# Designing a nanobody against an antibiotic biosynthesis monooxygenase

The target, an antibiotic biosynthesis monooxygenase from a Chloroflexota bacterium: MKSSVAEGLYMAEHASIVRLTRFQPASGKRDELIRRLVDGAEGIRELEGCFGAQICTVRENPDVIVAISRWASQAAVDNFLRTTEAQRAEVAKLTATPPSVEHLISAT

The starting nanobody and first template, numbered sequentially along the chain: QVQLVESGGGLVQAEGSLRLSCLVSGDTSGLYVAGWYRQAPGKQREFVARIIFDTRTSYADSVRGRFTISKDNSKKTLYLQMGSLQPEDTAVYYCRLTRRRDYWGQGTQVTVSS

Computed backbone of the complex, before any changes:
């Protein structure tokens, strides 16, 4: 027993997946890393199924940069990963450690 | 700073083809979003085609299947191959890079005669 109205409202209100990536810049690479990520986010926002992308610094830990992106589905995330593989490899060269990734699912 | 120069416009018969070029010079870092727009007389500027991360393309419904956007990074050139042209395609065509800094070319006129 499933209401099509309730299902439609749920899908319209929330991204199915939030991708959160934490970066630690290599020495001397912080500004370049931020620039690359901000420019990349502009392209990511144009990808099918992206509801938004944002690059943040962390007030409590200024050495950490966070990329947040919101996606309609796993298929949209998979397409993003395929499309940006080369860019993400170049970004990784600017980091001191491998970027950490979490895929967050809406609790509601 | 980035400069964009469109070329390849002109007068062409209906059902004809034309290839527009957009030569990009200057600092090309952050060129992940590139596209073509057009403005017909008496209309607002409208989206035509976009290429993202050198691989992902999208098109306005009115041109899908007739136009192809492509990019040659070695020549720093964005292309729009236009086929099956109709009088309704008559417009000034502009190339555009990155929405954040909003670089536009000066435009090139395309006129399609019936």
């Amino acid at each position: 027993m499933k209401s099509s109205v309730a299902e439609g409202l749920y899908m319209a209100e929330h991204a199915s997946i939030v991708r959160l990536t934490r970066f630690q810049p290599a020495s001397g690479k912080r500004d370049e890393l931020i620039r690359r990520l901000v420019d990349g986010a502009e392209g990511i926002r144009e990808l099918e199924g992206c509801f938004g992308a944002q690059i943040c610094t962390v007030r409590e830990n200024p050495d950490v940069i966070v990329a947040i992106s919101r996606w309609a589905s796993q298929a949209a995330v998979d397409n993003f990963l395929r499309t940006t593989e080369a860019q993400r490899a170049e970004v990784a060269k600017l980091t001191a450690t491998p970027p950490s990734v979490e895929h967050l699912i809406s609790a509601t | 700073q980035v400069q964009l120069v469109e070329s390849g416009g002109g007068l062409v018969q209906a059902e004809g083809s034309l290839r527009l070029s957009c030569l990009v010079s200057g600092d090309t870092s952050g060129l992940y979003v590139a596209g073509w727009y057009r403005q017909a007389p008496g209309k607002q500027r409208e989206f035509v085609a976009r290429i993202i991360f050198d691989t992902r393309t999208s098109y306005a419904d009115s041109v899908r299947g007739r136009f192809t956007i492509s990019k040659d990074n070695s020549k720093k050139t964005l292309y729009l191959q236009m086929g099956s042209l109709q009088p309704e395609d008559t417009a000034v065509y502009y190339c555009r890079l990155t929405r954040r800094r909003d670089y536009w070319g000066q435009g090139t006129q395309v006129t399609v005669s019936s």

Every structure and outcome here is a computed prediction, untested by experiment.

## Round 1: Y32F+F53Y+R100H

The binder's Y32 (CDR1) rests on target D39, G40 and Q87, and its F53 (CDR2) on target G43, I44, L47, T83, T84 and Q87. Its R100 (CDR3) touches target V38, salt-bridges D39 and makes a backbone hydrogen bond to E42. Would you expect Y32F+F53Y+R100H to loosen the hold?

Yes, the predicted hold loosens, and no reliable pose emerges. Mostly uncharged histidine may be a poor partner for target D39.

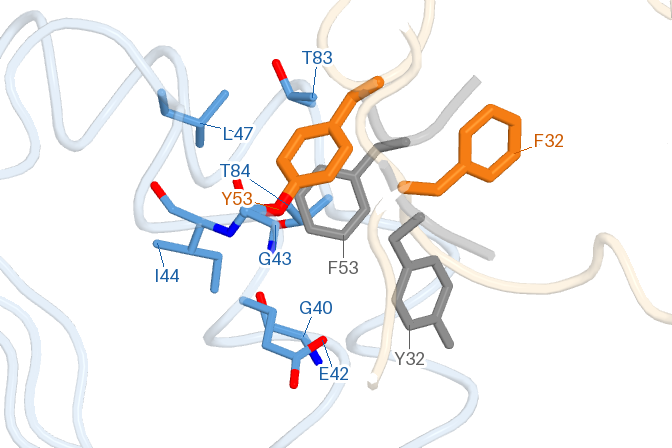
F53Y and Y32F near target G40, G43 and I44, with old side chains gray, new ones orange and target residues blue. Throughout, dashed lines are the polar contacts of just the one model drawn; some don't hold up in repeat predictions, and the text doesn't count them.

## Round 2: F53G+R56V

Alongside F53 in CDR2, the binder's R56 hydrogen-bonds to target N79 and leans on T83. Is F53G+R56V predicted to bind more strongly?

No, it appears to bind more weakly, with no settled placement. Glycine would leave bare the helical surface that the ring covered.

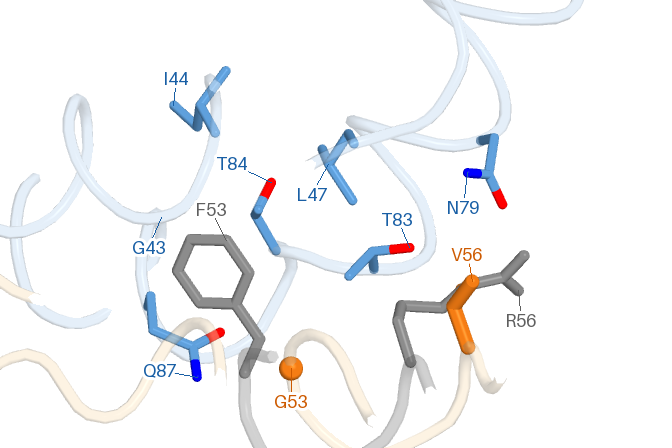
F53G and R56V near target L47, N79 and T83.

## Round 3: F53I+T55S+R99S

The binder's T55 grazes target T83, near F53's patch, while its R99 salt-bridges target E46 and bonds to E42 through the backbone. Is F53I+T55S+R99S a favourable change?

No, it is predicted to be unfavourable, and the pose is uncertain. Losing the ring, the charge or both could be responsible.

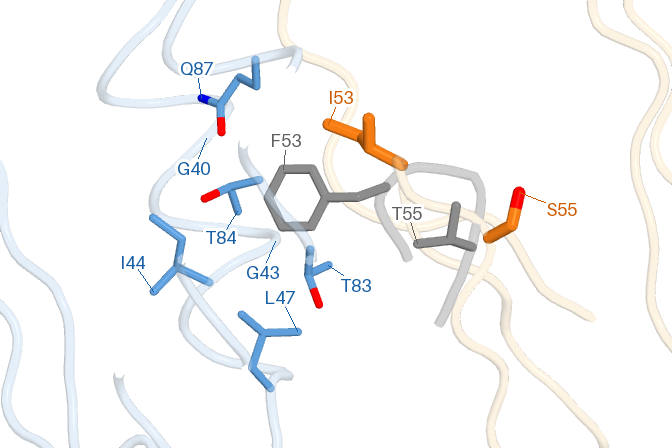
F53I and T55S overlaid on the template's pose, near target I44, L47 and T83.

## Round 4: F53I+R56I

The binder's F53 and R56 both touch target T83. Does F53I+R56I leave binding unchanged?

No, predicted binding goes down, without a dependable pose. Isoleucine is hydrophobic, but its branched shape may not replace a flat ring.

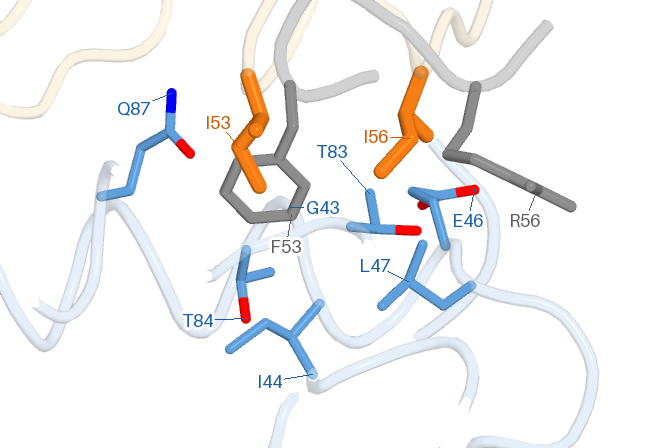
F53I and R56I near target I44, L47 and T83.

## Round 5: G30F+F53W

The binder's G30 in CDR1 only brushes target D39, while F53 spans two target helices. What does G30F+F53W do to affinity?

It lowers predicted affinity and leaves the placement unresolved. Either large ring might crowd the interface.

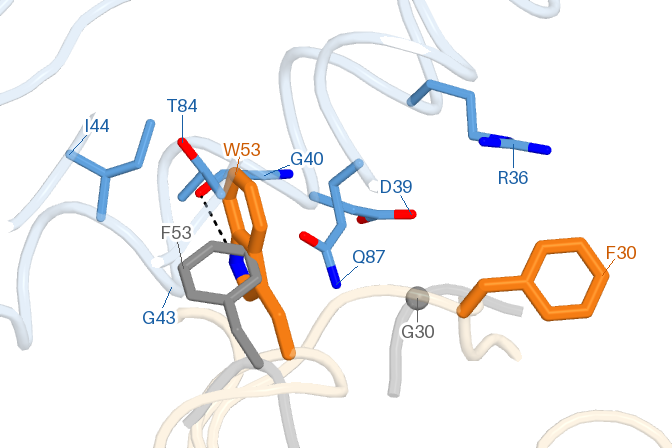
F53W and G30F near target D39, G43 and I44.

## Round 6: Y32L+I52V

The binder's Y32 covers target G40 and its surroundings, and its I52 lies against target G43, E46 and L47. Would you expect Y32L+I52V to loosen the hold?

Yes, it loosens in the prediction, with no clear pose. Target glycines expose the helix backbone, which smaller side chains may fail to reach.

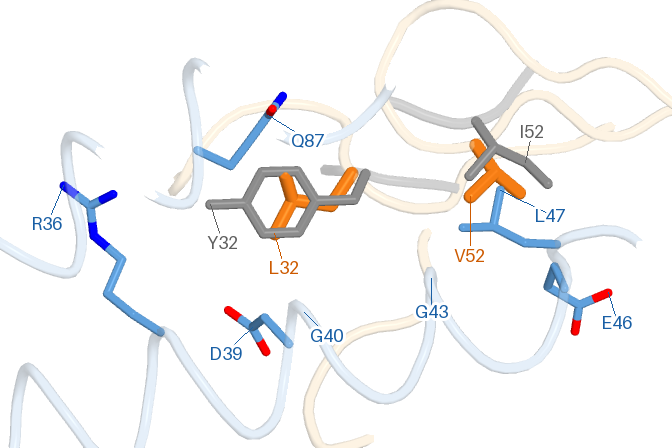
I52V and Y32L near target G40, G43 and L47.

## Round 7: S29E+R56V

The binder's S29 in CDR1 skims target D39, and its R56 contacts target N79 and T83. Is S29E+R56V predicted to bind more strongly?

Yes, it appears to, and it becomes the template. The binder's E29 salt-bridges target R36, and V56 sits against target L47 and T83. These gains presumably outweigh the loss of the N79 bond and three other binder-to-target contacts: R50 to E46, R99 to E42 and R100 to V38. R56V also featured in round 2, which points to F53G as the problem there.

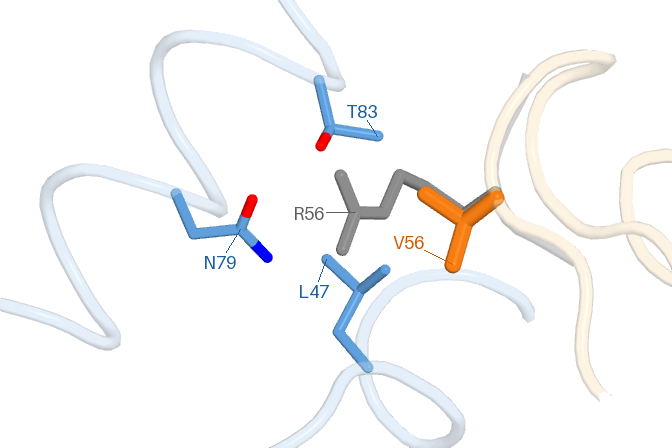
R56V near target L47, N79 and T83.

## Round 8: F53K+T98Y

The binder's F53 still covers its patch, while its T98 in CDR3 now only grazes target E42. Is F53K+T98Y favourable?

No, it is predicted to be strongly unfavourable, with no trustworthy pose. Lysine would bring a charge against target I44 and L47, probably at a cost.

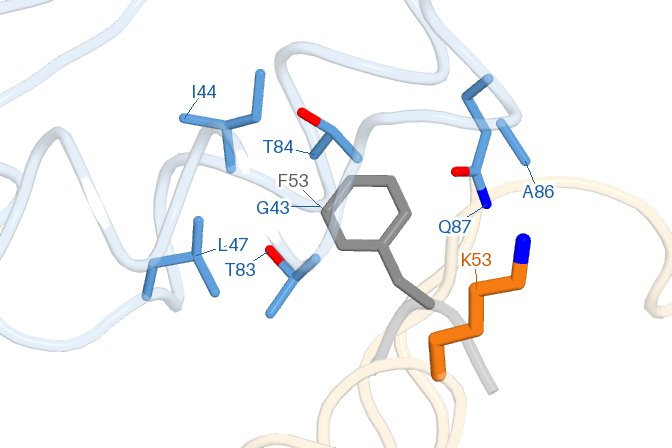
F53K near target I44, L47 and T84.

## Round 9: I52H+R100N

The binder's I52 touches target G43 and E46, and its R100 holds target D39 and E42. Does I52H+R100N leave binding unchanged?

No, predicted binding falls steeply, and no pose is convincing. Asparagine cannot form the salt bridge, and polar histidine may fit less well than isoleucine.

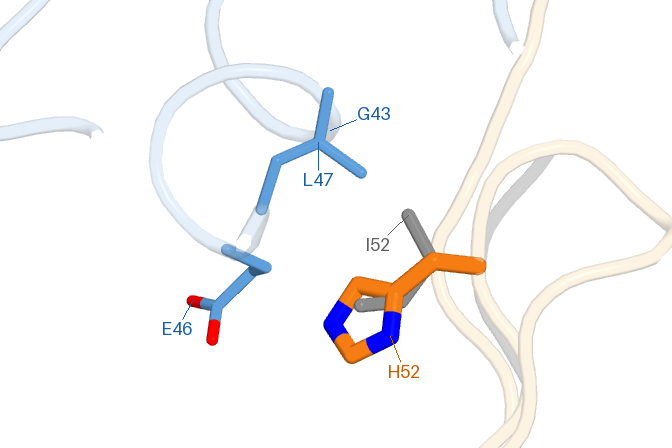
I52H overlaid on the template's pose, near target G43, E46 and L47.

## Round 10: G30P+F53N

The binder's G30 lies at the edge of target D39, and its F53 against target I44 and L47. What does G30P+F53N do to affinity?

It sharply lowers predicted affinity, leaving the pose in doubt. Proline may distort CDR1, and asparagine offers little nonpolar surface.

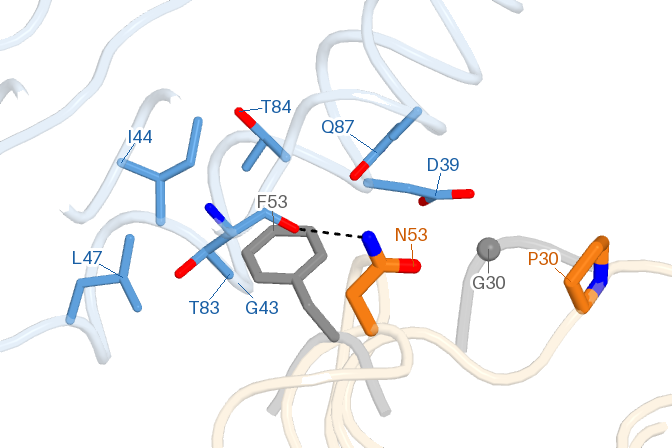
F53N and G30P near target D39, I44 and L47.

## Round 11: V33E+R100V+R101I

The binder's V33 rests on target E46, its R100 pairs with target D39, and its R101 has no lasting contact. Would you expect V33E+R100V+R101I to loosen the hold?

Yes, the modelled hold loosens greatly, with no firm placement. Adding an acid and removing two positive charges probably suits this acidic helix badly.

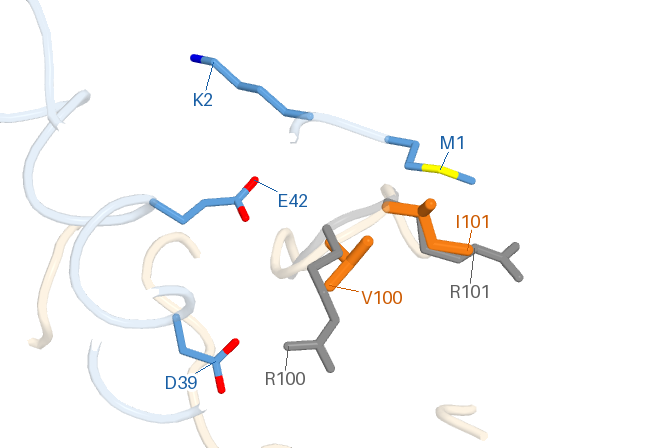
R100V and R101I overlaid on the template's pose, near target D39 and E42.

## Round 12: F53L+T98S+R101K

Of these binder residues, F53 makes broad contact, T98 brushes target E42, and R101 touches nothing steadily. Is F53L+T98S+R101K predicted to bind more strongly?

No, it appears far weaker and lacks a reliable pose. The other two changes are mild and peripheral, so suspicion falls on losing the ring.

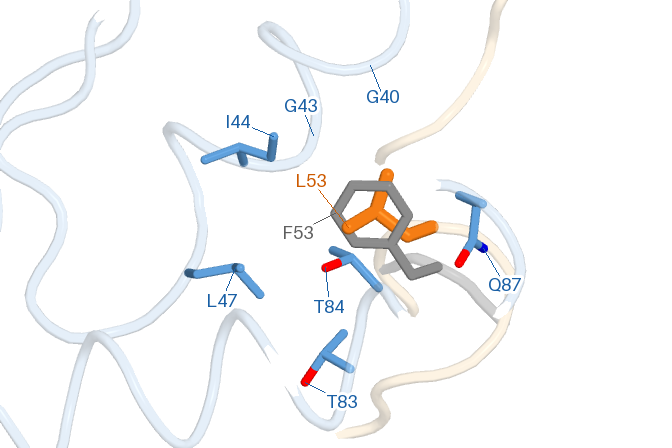
F53L near target G43, I44 and L47.

## Round 13: E29Y+Y32Q+R50K

The binder's E29 pairs with target R36, its Y32 covers target D39, G40 and Q87, and its R50 just reaches target E46. Is E29Y+Y32Q+R50K favourable?

No, the prediction is unfavourable. The binder's K50 and R99 gain salt bridges to target E46 and D39 respectively, but Y29 and Q32 make no stable contact. The new bridges apparently cannot compensate for what CDR1 loses.

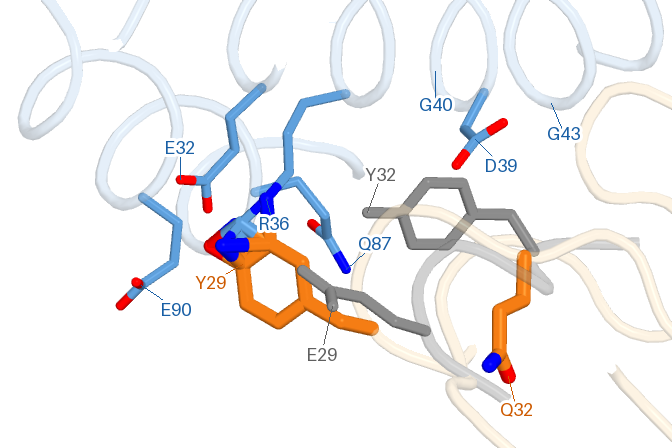
Y32Q and E29Y near target R36, D39, G40 and Q87.

## Round 14: E29T+V56E+R101S

The binder's E29 bridges to target R36, its V56 touches target L47 and T83, and its R101 has no regular partner. Does E29T+V56E+R101S leave binding unchanged?

No, computed binding goes down. The binder's T29 only skims target R36 and D39, E56 keeps only target L47, and S101 stays unengaged. The lost bridge and a charge beside leucine are both plausible causes.

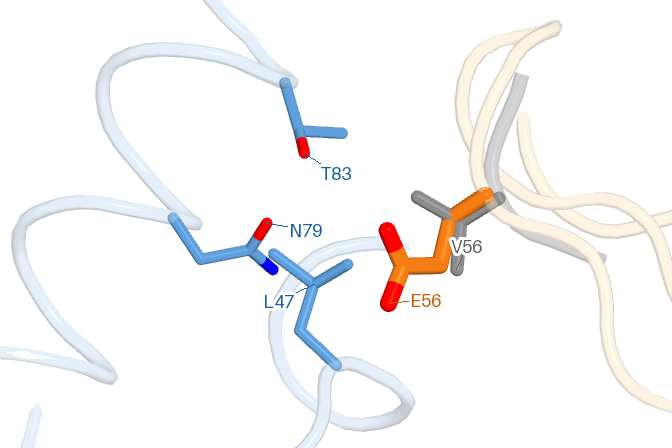
V56E near target L47, N79 and T83.

## Round 15: G30N+S58E+T98R

The binder's G30 and T98 lightly touch target D39 and E42 respectively, while its S58 in CDR2 has no steady partner. What does G30N+S58E+T98R do to affinity?

It raises predicted affinity greatly, and this becomes the template. The binder's N30 rests on and hydrogen-bonds to target D39, R98 salt-bridges target E42, and E58 grazes target E46. Elsewhere, binder R50 regains its bridge to target E46, F53 extends to target G40, and D54 hydrogen-bonds to target Q87. Complementing the acidic helix probably helps, though no single change can take the credit.

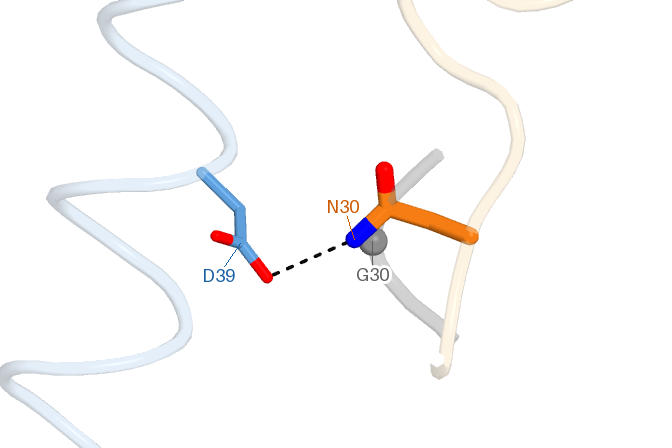
G30N beside target D39.

## Round 16: E29K+V33I+D54I

The binder's E29 now has no steady contact, its V33 rests on target E46, and its D54 bonds to target Q87. Would you expect E29K+V33I+D54I to loosen the hold?

Yes, the predicted hold loosens greatly, with no dependable pose. Isoleucine cannot make D54's hydrogen bond, and K29 might repel target R36.

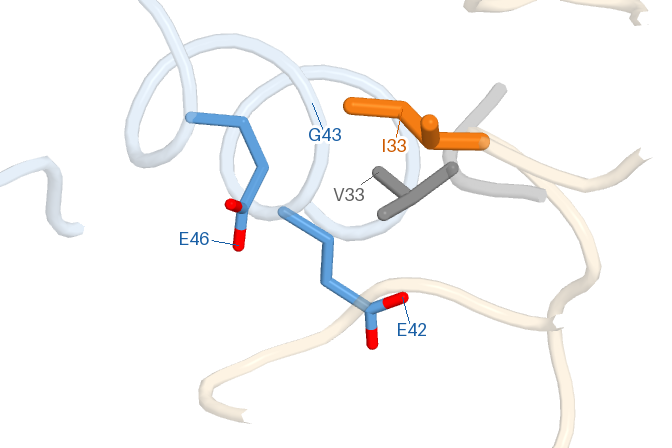
V33I near target E42, G43 and E46.

## What this target wants

The best design comes from round 15 and carries S29E+G30N+R56V+S58E+T98R: QVQLVESGGGLVQAEGSLRLSCLVSGDTENLYVAGWYRQAPGKQREFVARIIFDTVTEYADSVRGRFTISKDNSKKTLYLQMGSLQPEDTAVYYCRLRRRRDYWGQGTQVTVSS

It is predicted to bind far better than the start, with moderate confidence in its interface.

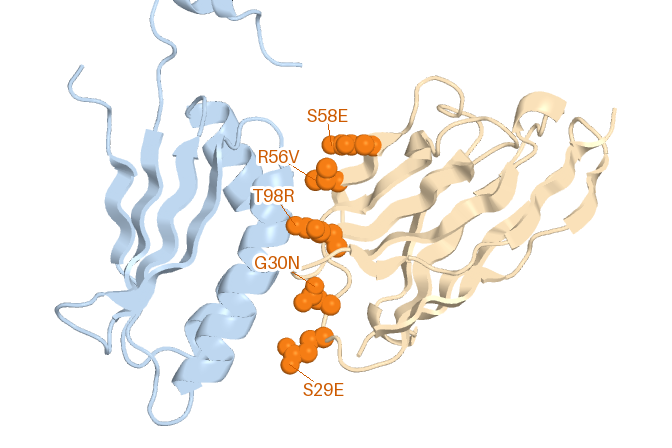
The final complex, with the target pale blue, the binder pale orange and the changed side chains as orange spheres.

The predictions favour flat rings and compact hydrophobic side chains over the target's glycine-exposed helix: binder Y32 on target G40, I52 on target G43, V33 against target E46, and F53 reaching from target I44 and L47 to T83, T84 and Q87. Every variant replacing F53 fares worse, although each carries other changes too.

Around this core, they favour positive charges facing the target's acids: binder R99 and R100 at D39, R98 at E42, and R50 at E46, even though R99 also lies near the like-charged target R35. Short polar side chains add hydrogen bonds, from binder N30 to target D39 and from binder D54 to target Q87. Binder E29 and V56 stay in the sequence, but neither is among the final contacts.

The predictions argue against resizing the ring at binder position 53 or making it polar, replacing binder Y32, removing the charge of binder R100, or putting an acid at binder position 33, against target E46.